The starting design was a nanobody (VHH) directed at a lysozyme inhibitor LprI N-terminal domain-containing protein from Eikenella.

Target: MNRLAMILALLPLAATAQPTAQQCQQINRDSIEVMTYLFACTDNDTFALSQAAEQQADKLMQLSKPCFNRDQEAWWQENGAQVEAERARYDTGADADTSAVCRQRRTHIQRILRRYR

Starting nanobody: QVQLQESGGGLVQPGGSLRLSCAASGDISNFVLVGWYRQSPGKQRELVATISLDGSTSHVYSVKGRFTISRENAKNAWYLQMNSLKPEDTGVYYCHAFSFDSGVSWGQGTQVTVSS

The predicted pose of the binder on its target:
């Protein structure tokens, strides 16, 4: 009598459903880093992500949607400082340009995205 | 898919002003970041100014104090007020945006030429 197979077949879709509040903490941190890179850097092929990383970014964005949309005001209260800090990373000062920042960040962003294989 | 359309580019003399507008085809109230990018002749594209959904702004150093980004969610639009224009500001200006629903979106560009 194989009751284990019935239990495994019923493993809940809830385990694959929407992220929990705790899971959203890392998803939000990662999506803010990735989204600010995409926003600032991916105007052309020079700083484009690899095809694999683009698929991982799509997965991250799908996970991020419920984390953001559940309560957008709370999301801003919890995450707005990181949005500003990451945006400021691409804000060129007198001695920097956006291309140099984009070049330095690309590998880091692709490493973050490997979490979302 | 959101469509973005720039307007307000043109030819101006040094010291002059232009106001660029970006009109979105849909609701922008959940656009986390919107902004302007430019490509000058012989250079790579550069980010010029951004404004987040909470109203925080940033500007690249070369335009600070001269350019001001603003956003009107009710009109599905954002703007770049460009004052004290210099020949170095010549280029194609693109609006762009990010939302979790649409990802990154780009406009087609509007030409700004600062020449005597």
């Amino acid at each position: 009598m194989n009751r284990l197979a019935m239990i495994l077949a019923l493993l809940p879709l809830a385990a694959t459903a929407q992220p929990t509040a705790q899971q959203c903490q890392q998803i939000n941190r990662d999506s803010i880093e990735v989204m600010t890179y995409l926003f600032a850097c991916t105007d052309n092929d020079t700083f484009a992500l690899s095809q694999a990383a683009e698929q991982q970014a799509d997965k991250l964005m799908q996970l991020s949607k419920p984390c953001f949309n559940r309560d957008q005001e709370a999301w801003w209260q919890e995450n707005g400082a990181q949005v500003e800090a990451e945006r400021a990373r691409y804000d060129t000062g007198a001695d920097a340009d956006t291309s140099a920042v984009c070049r330095q960040r690309r590998t880091h962003i692709q490493r973050i995205l490997r979490r979302y294989r | 898919q959101v469509q973005l359309q720039e307007s307000g580019g043109g030819l101006v003399q040094p010291g002059g002003s232009l106001r660029l507008s970006c009109a979105a085809s849909g609701d922008i109230s959940n656009f986390v970041l919107v902004g302007w990018y430019r490509q000058s002749p012989g250079k790579q594209r550069e980010l010029v100014a951004t404004i987040s959904l909470d109203g925080s702004t940033s500007h690249v150093y070369s335009v600070k104090g001269r350019f001001t980004i603003s956003r009107e969610n009710a009109k599905n639009a954002w703007y770049l007020q460009m004052n004290s224009l210099k020949p170095e500001d010549t280029g194609v200006y693109y609006c762009h945006a990010f939302s979790f629903d649409s990802g990154v979106s780009w406009g087609q560009g509007t030409q700004v030429t600062v020449s005597s």

All structures and changes in binding described here came from computation, not experiment. Numbering runs sequentially along each chain and follows no antibody scheme.

The nanobody lay against a mostly helical surface. Its CDR1 and CDR3 covered the target's hydrophobic Met35, Phe39 and Phe68, CDR2 reached Trp76 and Arg87, and the framework met Asp43. Each mutant was built on and compared with the working design, the best one up to that point.

## Mutant 1

In G35N+T57I+F100L, the nanobody's Gly35 and Thr57 had hardly touched the target, whereas Phe100 had nestled among target residues including Met35, Lys65, Phe68 and Trp75. The mutant ranked far worse. The pose shifted, Asn35 hydrogen-bonded to the target's Arg87, and Leu100 kept only part of the old packing, perhaps being too small for the site.

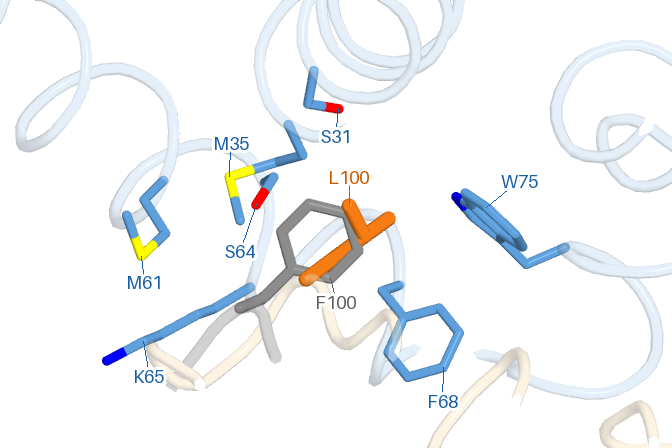
F100L beside the target's Met35, Phe68 and Trp75, with the old side chain gray, the new one orange and target residues blue. Here and below, any dashes link polar atoms that lie close in one sampled model; the text counts only contacts that most of the models share.

## Mutant 2

L33E+D101I replaced a leucine resting on the target's Phe39 and an aspartate grazing its Lys65 and Asn69. The result was a much poorer predicted binder, with no reliable pose. Burying glutamate's charge against an aromatic ring may have been costly.

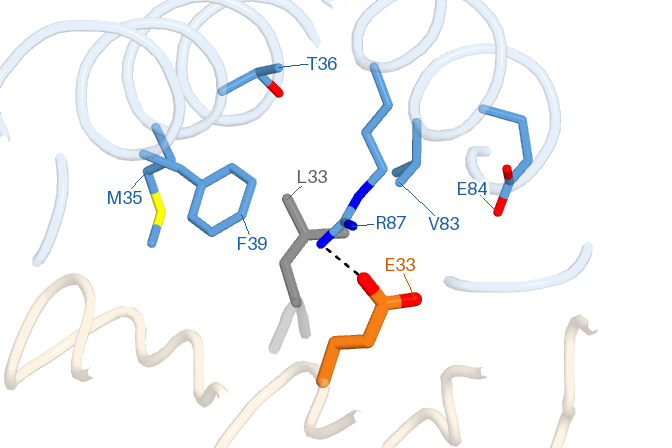
L33E near the target's Phe39, Val83 and Arg87.

## Mutant 3

Before S52Y+S58V+H96F, the nanobody's Ser52 had made little contact, Ser58 had hydrogen-bonded to the target's Arg87, and His96 to its Phe39 backbone. Predicted affinity fell sharply, and the complex could not be placed with confidence. Neither valine nor phenylalanine can supply those side-chain bonds, a possible cause.

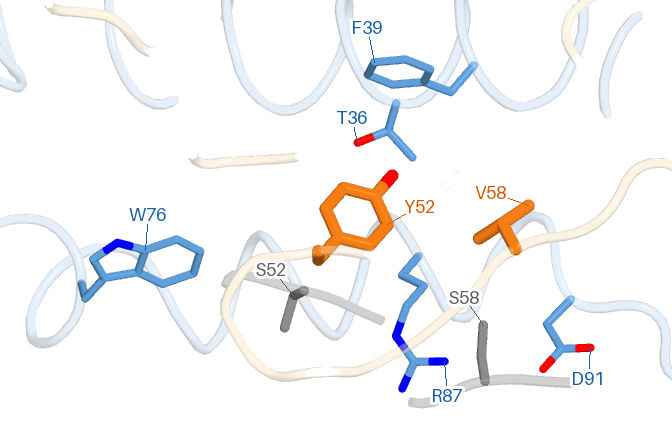
S52Y and S58V near the target's Trp76, Arg87 and Asp91.

## Mutant 4

D54T+H96Y+D101W altered the nanobody's His96 and Asp101 along with Asp54, which lay on the target's Trp76 near the like-charged Glu84. This mutant ranked far worse and lacked a trustworthy pose. The larger rings might have crowded the interface, but no single replacement could be blamed.

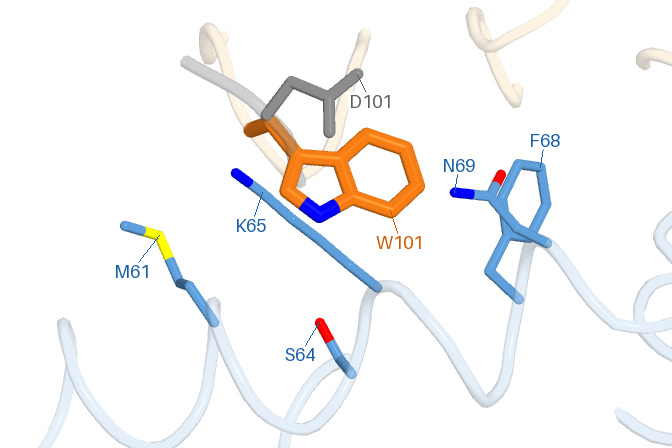
D101W near the target's Lys65, Phe68 and Asn69.

## Mutant 5

V32I+V104F enlarged two valines: Val32 had touched the target's Met35, Phe68 and Trp76, and Val104 its Leu38. The modelled interaction got stronger, making this the working design. Ile32 stayed on Phe68 and Trp76, while Phe104 spread across Met35, Leu38 and Phe39. Fuller coverage of this hydrophobic patch probably helped.

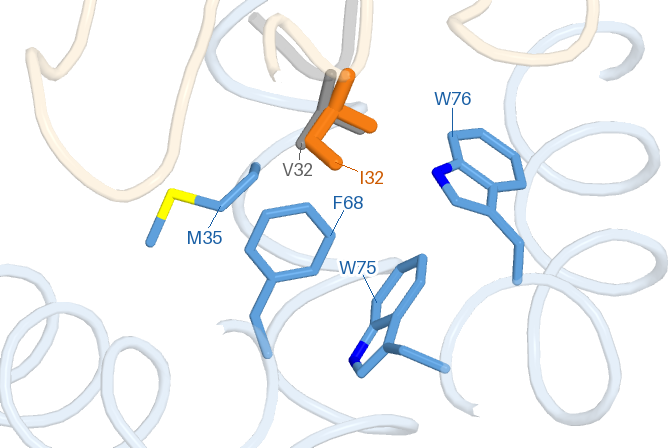
V32I among the target's Met35, Phe68, Trp75 and Trp76.

## Mutant 6

I32V+S52K+F98Y restored valine beside the target's Phe68 and Trp76, and replaced Ser52, now bonded to its Glu84, and Phe98, packed on its Met35 and Phe39. The combination was expected to reduce affinity greatly. Lys52 formed no salt bridge with Glu84, and Tyr98 lost Phe39, possibly because its hydroxyl suited the nonpolar surroundings poorly.

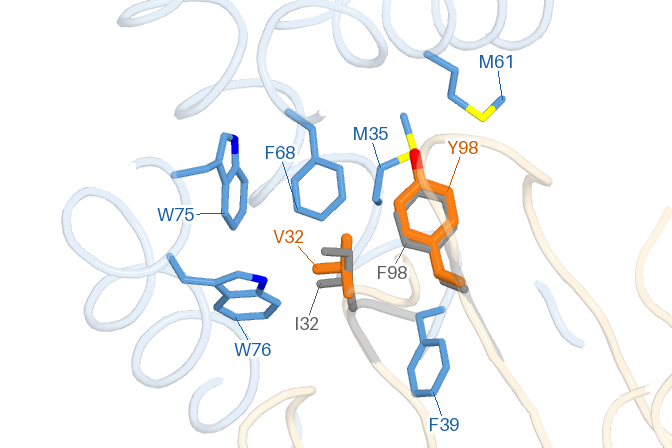
F98Y and I32V with the target's Met35, Phe39, Phe68 and Trp76.

## Mutant 7

In L33R+D54L, the nanobody's Leu33 had lain against the target's Phe39 and Arg87, and Asp54 against its Trp76. The modelled interaction became much weaker. Leu54 kept Trp76 and Arg33 bonded to the target's Thr36, but the nanobody's Thr50 and Ser58 lost their hydrogen bonds to Arg87. Repulsion between the arginines was a plausible cause.

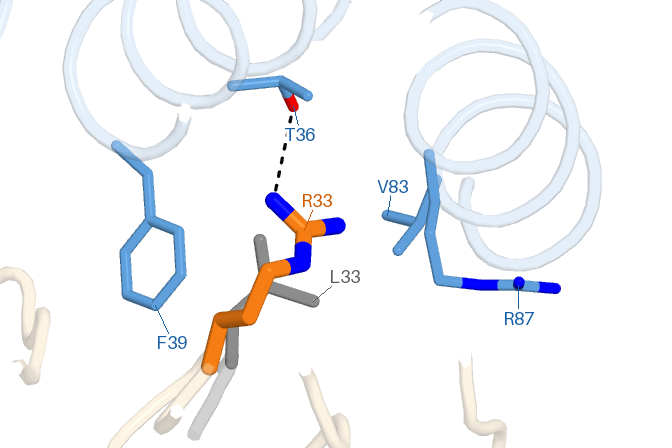
L33R beside the target's Thr36, Phe39 and Arg87.

## Mutant 8

L33D+F100L removed both the leucine on the target's Phe39 and the ring beside its Phe68 and Trp75. The mutant was a far poorer predicted binder. No dependable pose emerged, plausibly because two hydrophobic anchors were disturbed at once.

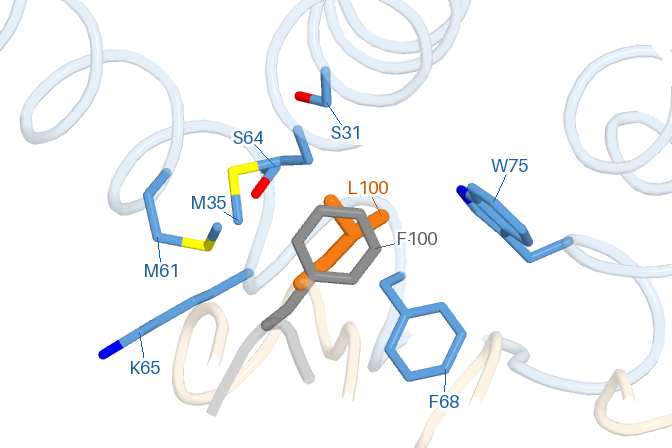
F100L among the target's Ser64, Lys65, Phe68 and Trp75.

## Mutant 9

I32V+F100W shrank one side chain and enlarged another, both of which had touched the target's Phe68. It ranked far worse. Val32 held only the target's Trp76, while Trp100 reached its Met61 but left Lys65. The bulkier ring may have fitted awkwardly and displaced CDR1.

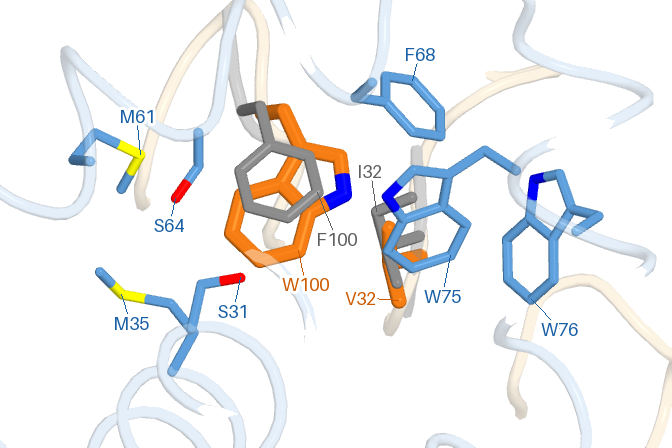
F100W and I32V near the target's Met61, Phe68, Trp75 and Trp76.

## Mutant 10

S58T+F104T replaced a serine bonded to the target's Arg87 and Asp91, and the ring covering its Met35, Leu38 and Phe39. These replacements were expected to reduce affinity. Thr58 merely brushed Arg87 and Thr104 made no lasting contact, so lost hydrogen bonds and lost packing could both have contributed.

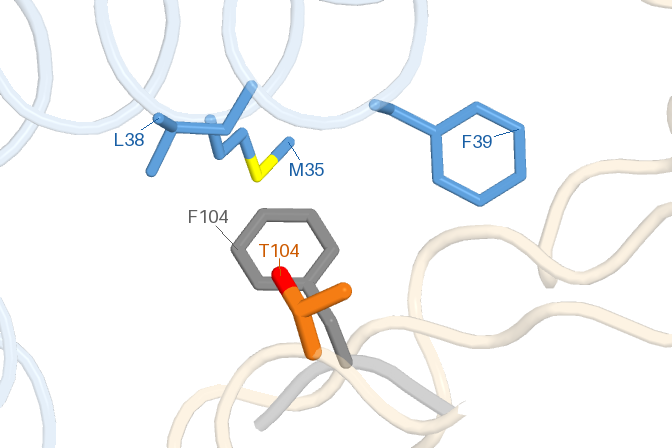
F104T opposite the target's Met35, Leu38 and Phe39.

## Mutant 11

V34M+S58H changed that same serine and a valine that scarcely reached the target's Phe39. This was a better predicted binder and became the working design. Met34 remained marginal, but His58 kept the bonds to the target's Arg87 and Asp91 and also packed on Arg87. A ring able to do both was the likelier source of the gain.

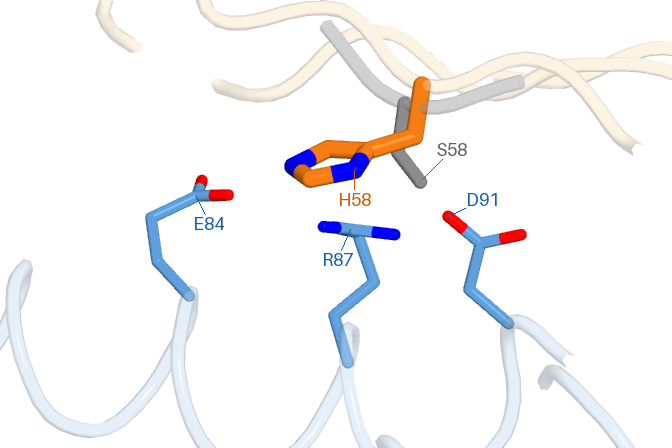
S58H with the target's Glu84, Arg87 and Asp91.

## Mutant 12

Before N30S+L33F+L53G, the nanobody's Asn30 had touched the target's Phe68, Leu33 its Met35, Phe39 and Arg87, and Leu53 its Trp76. The mutant ranked better and took over as the working design. Ser30 and Gly53 made little contact, while Phe33 spanned the target's Thr36, Phe39, Val83 and Arg87. The wider ring may have helped, as may the easing of Asp54 away from the target's like-charged Glu84.

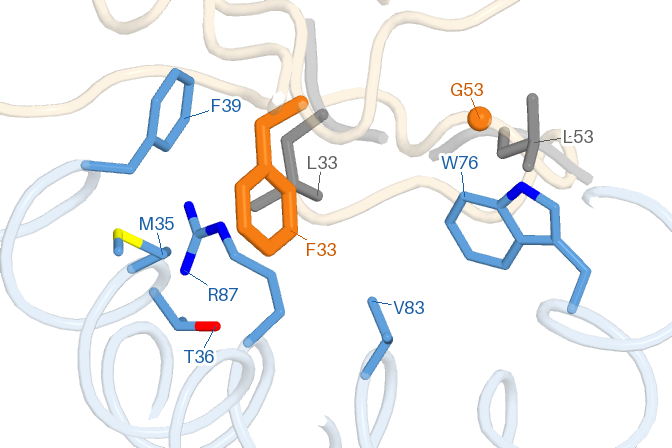
L33F and L53G with the target's Thr36, Phe39, Trp76, Val83 and Arg87.

## Mutant 13

S52F+G103M+F104G enlarged two residues that barely met the target and removed the ring on its Met35, Leu38 and Phe39. The modelled interaction weakened. Phe52 packed on the target's Trp76, Val83, Glu84 and Arg87, but neither Met103 nor Gly104 held a contact. Uncovering the hydrophobic patch probably outweighed the new packing.

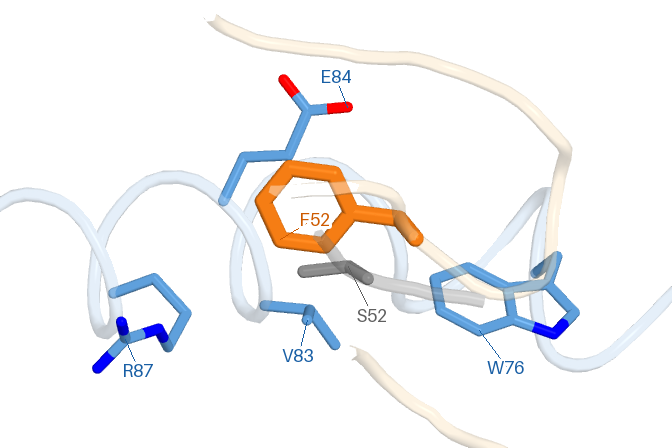
S52F against the target's Trp76, Val83, Glu84 and Arg87.

## Mutant 14

In G35I+D54F, the nanobody's Gly35 had skimmed the target's Phe39 and Asp54 had rested on its Trp76. The pair was expected to reduce affinity severely. Both new side chains packed on those same partners, yet the nanobody's Phe33 lost the target's Thr36 and Val83. Added bulk at position 35 may have nudged it aside.

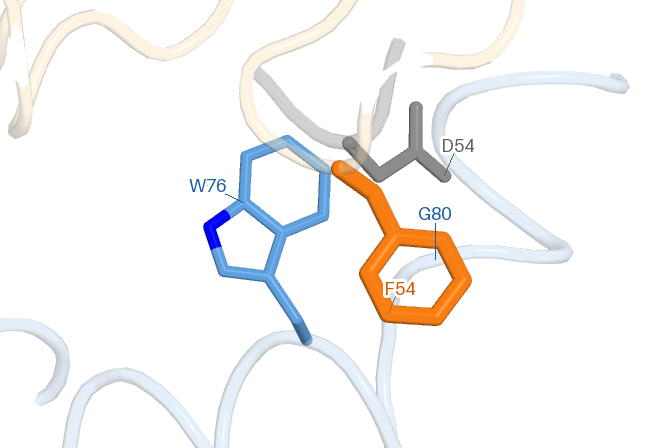
D54F near the target's Trp76 and Gly80.

## Mutant 15

F98L+F100W replaced the CDR3 rings lying on the target's Met35 and Met61 and beside its Phe68 and Trp75, respectively. A poorer predicted binder resulted. Leu98 lost Met61, and Trp100 gained Met35 but lost Trp75, suggesting that phenylalanine matched these sites more closely.

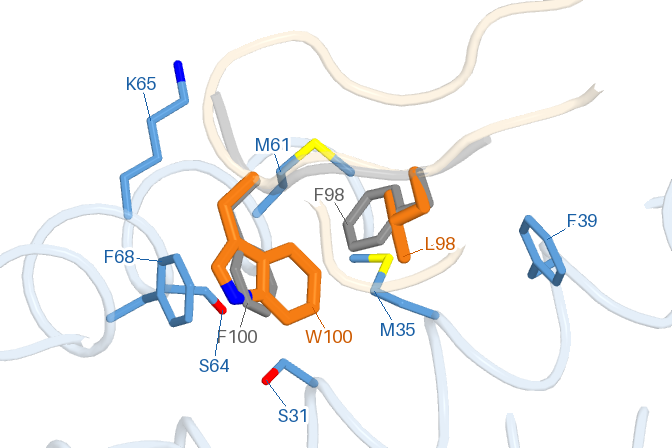
F100W and F98L with the target's Met35, Met61 and Phe68.

## Mutant 16

S56H+D101T changed a serine at the edge of the target's Glu84 and an aspartate hydrogen-bonded to its Asn69. The mutant ranked about the same, so the working design stood. His56 packed on Glu84 and Thr101 preserved the Asn69 bond, which apparently did not require a charge.

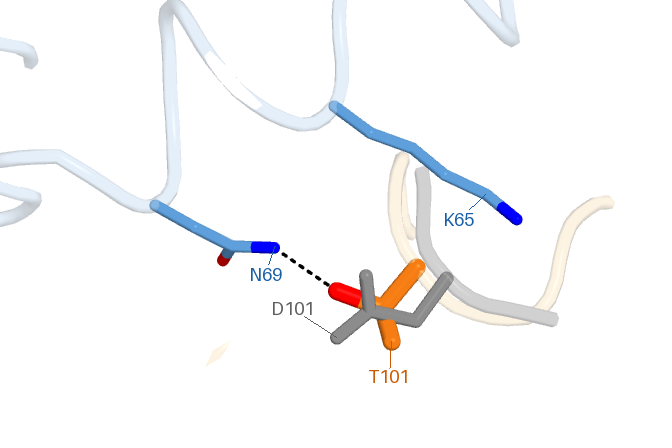
D101T beside the target's Lys65 and Asn69.

## Mutant 17

In D54S+F98Y+D101Q, the old side chains had touched the target's Trp76, its Met35 and Met61, and its Asn69, respectively. The mutant ranked worse. Ser54 and Gln101 kept their partners, but Tyr98 lost Met61, and the nanobody's packing on the target's Arg87 thinned. Tyrosine's hydroxyl was again a suspect, though never tested alone.

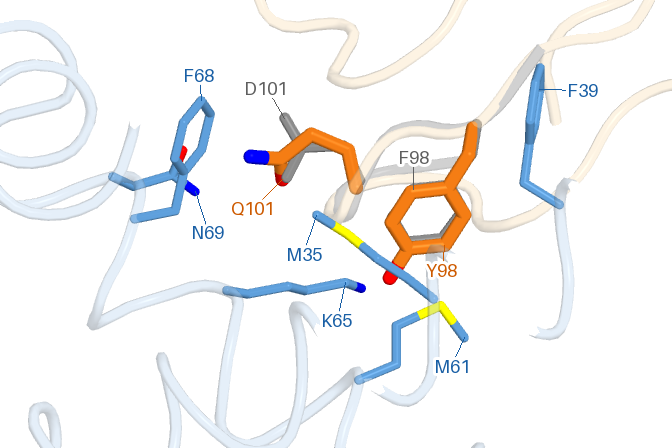
F98Y and D101Q with the target's Met35, Met61, Lys65 and Asn69.

## The final design

Mutant 12 was the best overall, carrying N30S+V32I+L33F+V34M+L53G+S58H+V104F. It ranked far better than the start, with a confidently modelled interface.

Final nanobody: QVQLQESGGGLVQPGGSLRLSCAASGDISSFIFMGWYRQSPGKQRELVATISGDGSTHHVYSVKGRFTISRENAKNAWYLQMNSLKPEDTGVYYCHAFSFDSGFSWGQGTQVTVSS

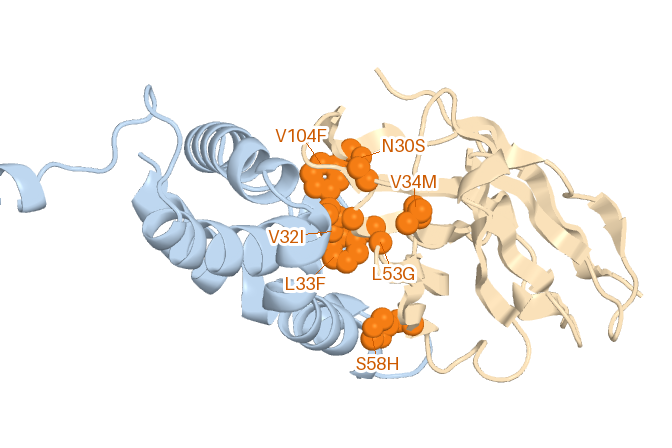
The final complex, with the target pale blue, the nanobody pale orange and side chains that differ from the start as orange spheres.

Because replacements always came in groups, preferences at single positions remain inferences. The predictions favored a well-fitted hydrophobic core: the nanobody's Phe33, Phe98 and Phe104 around the target's Met35 and Phe39, and its Ile32 and Phe100 against Phe68 and Trp75. Around that core they favored polar partners, namely the nanobody's Thr50 and His58 for the target's Arg87 and Asp91, His96 beside its Phe39, and a hydrogen-bonding residue at 101 for its Asn69.

They argued against a charge at nanobody position 33, anything larger than glycine at 35, a small residue at 104, and leucine or larger rings at 98 and 100. Added contacts did not help when established packing or the bonds to the target's Arg87 were lost with them.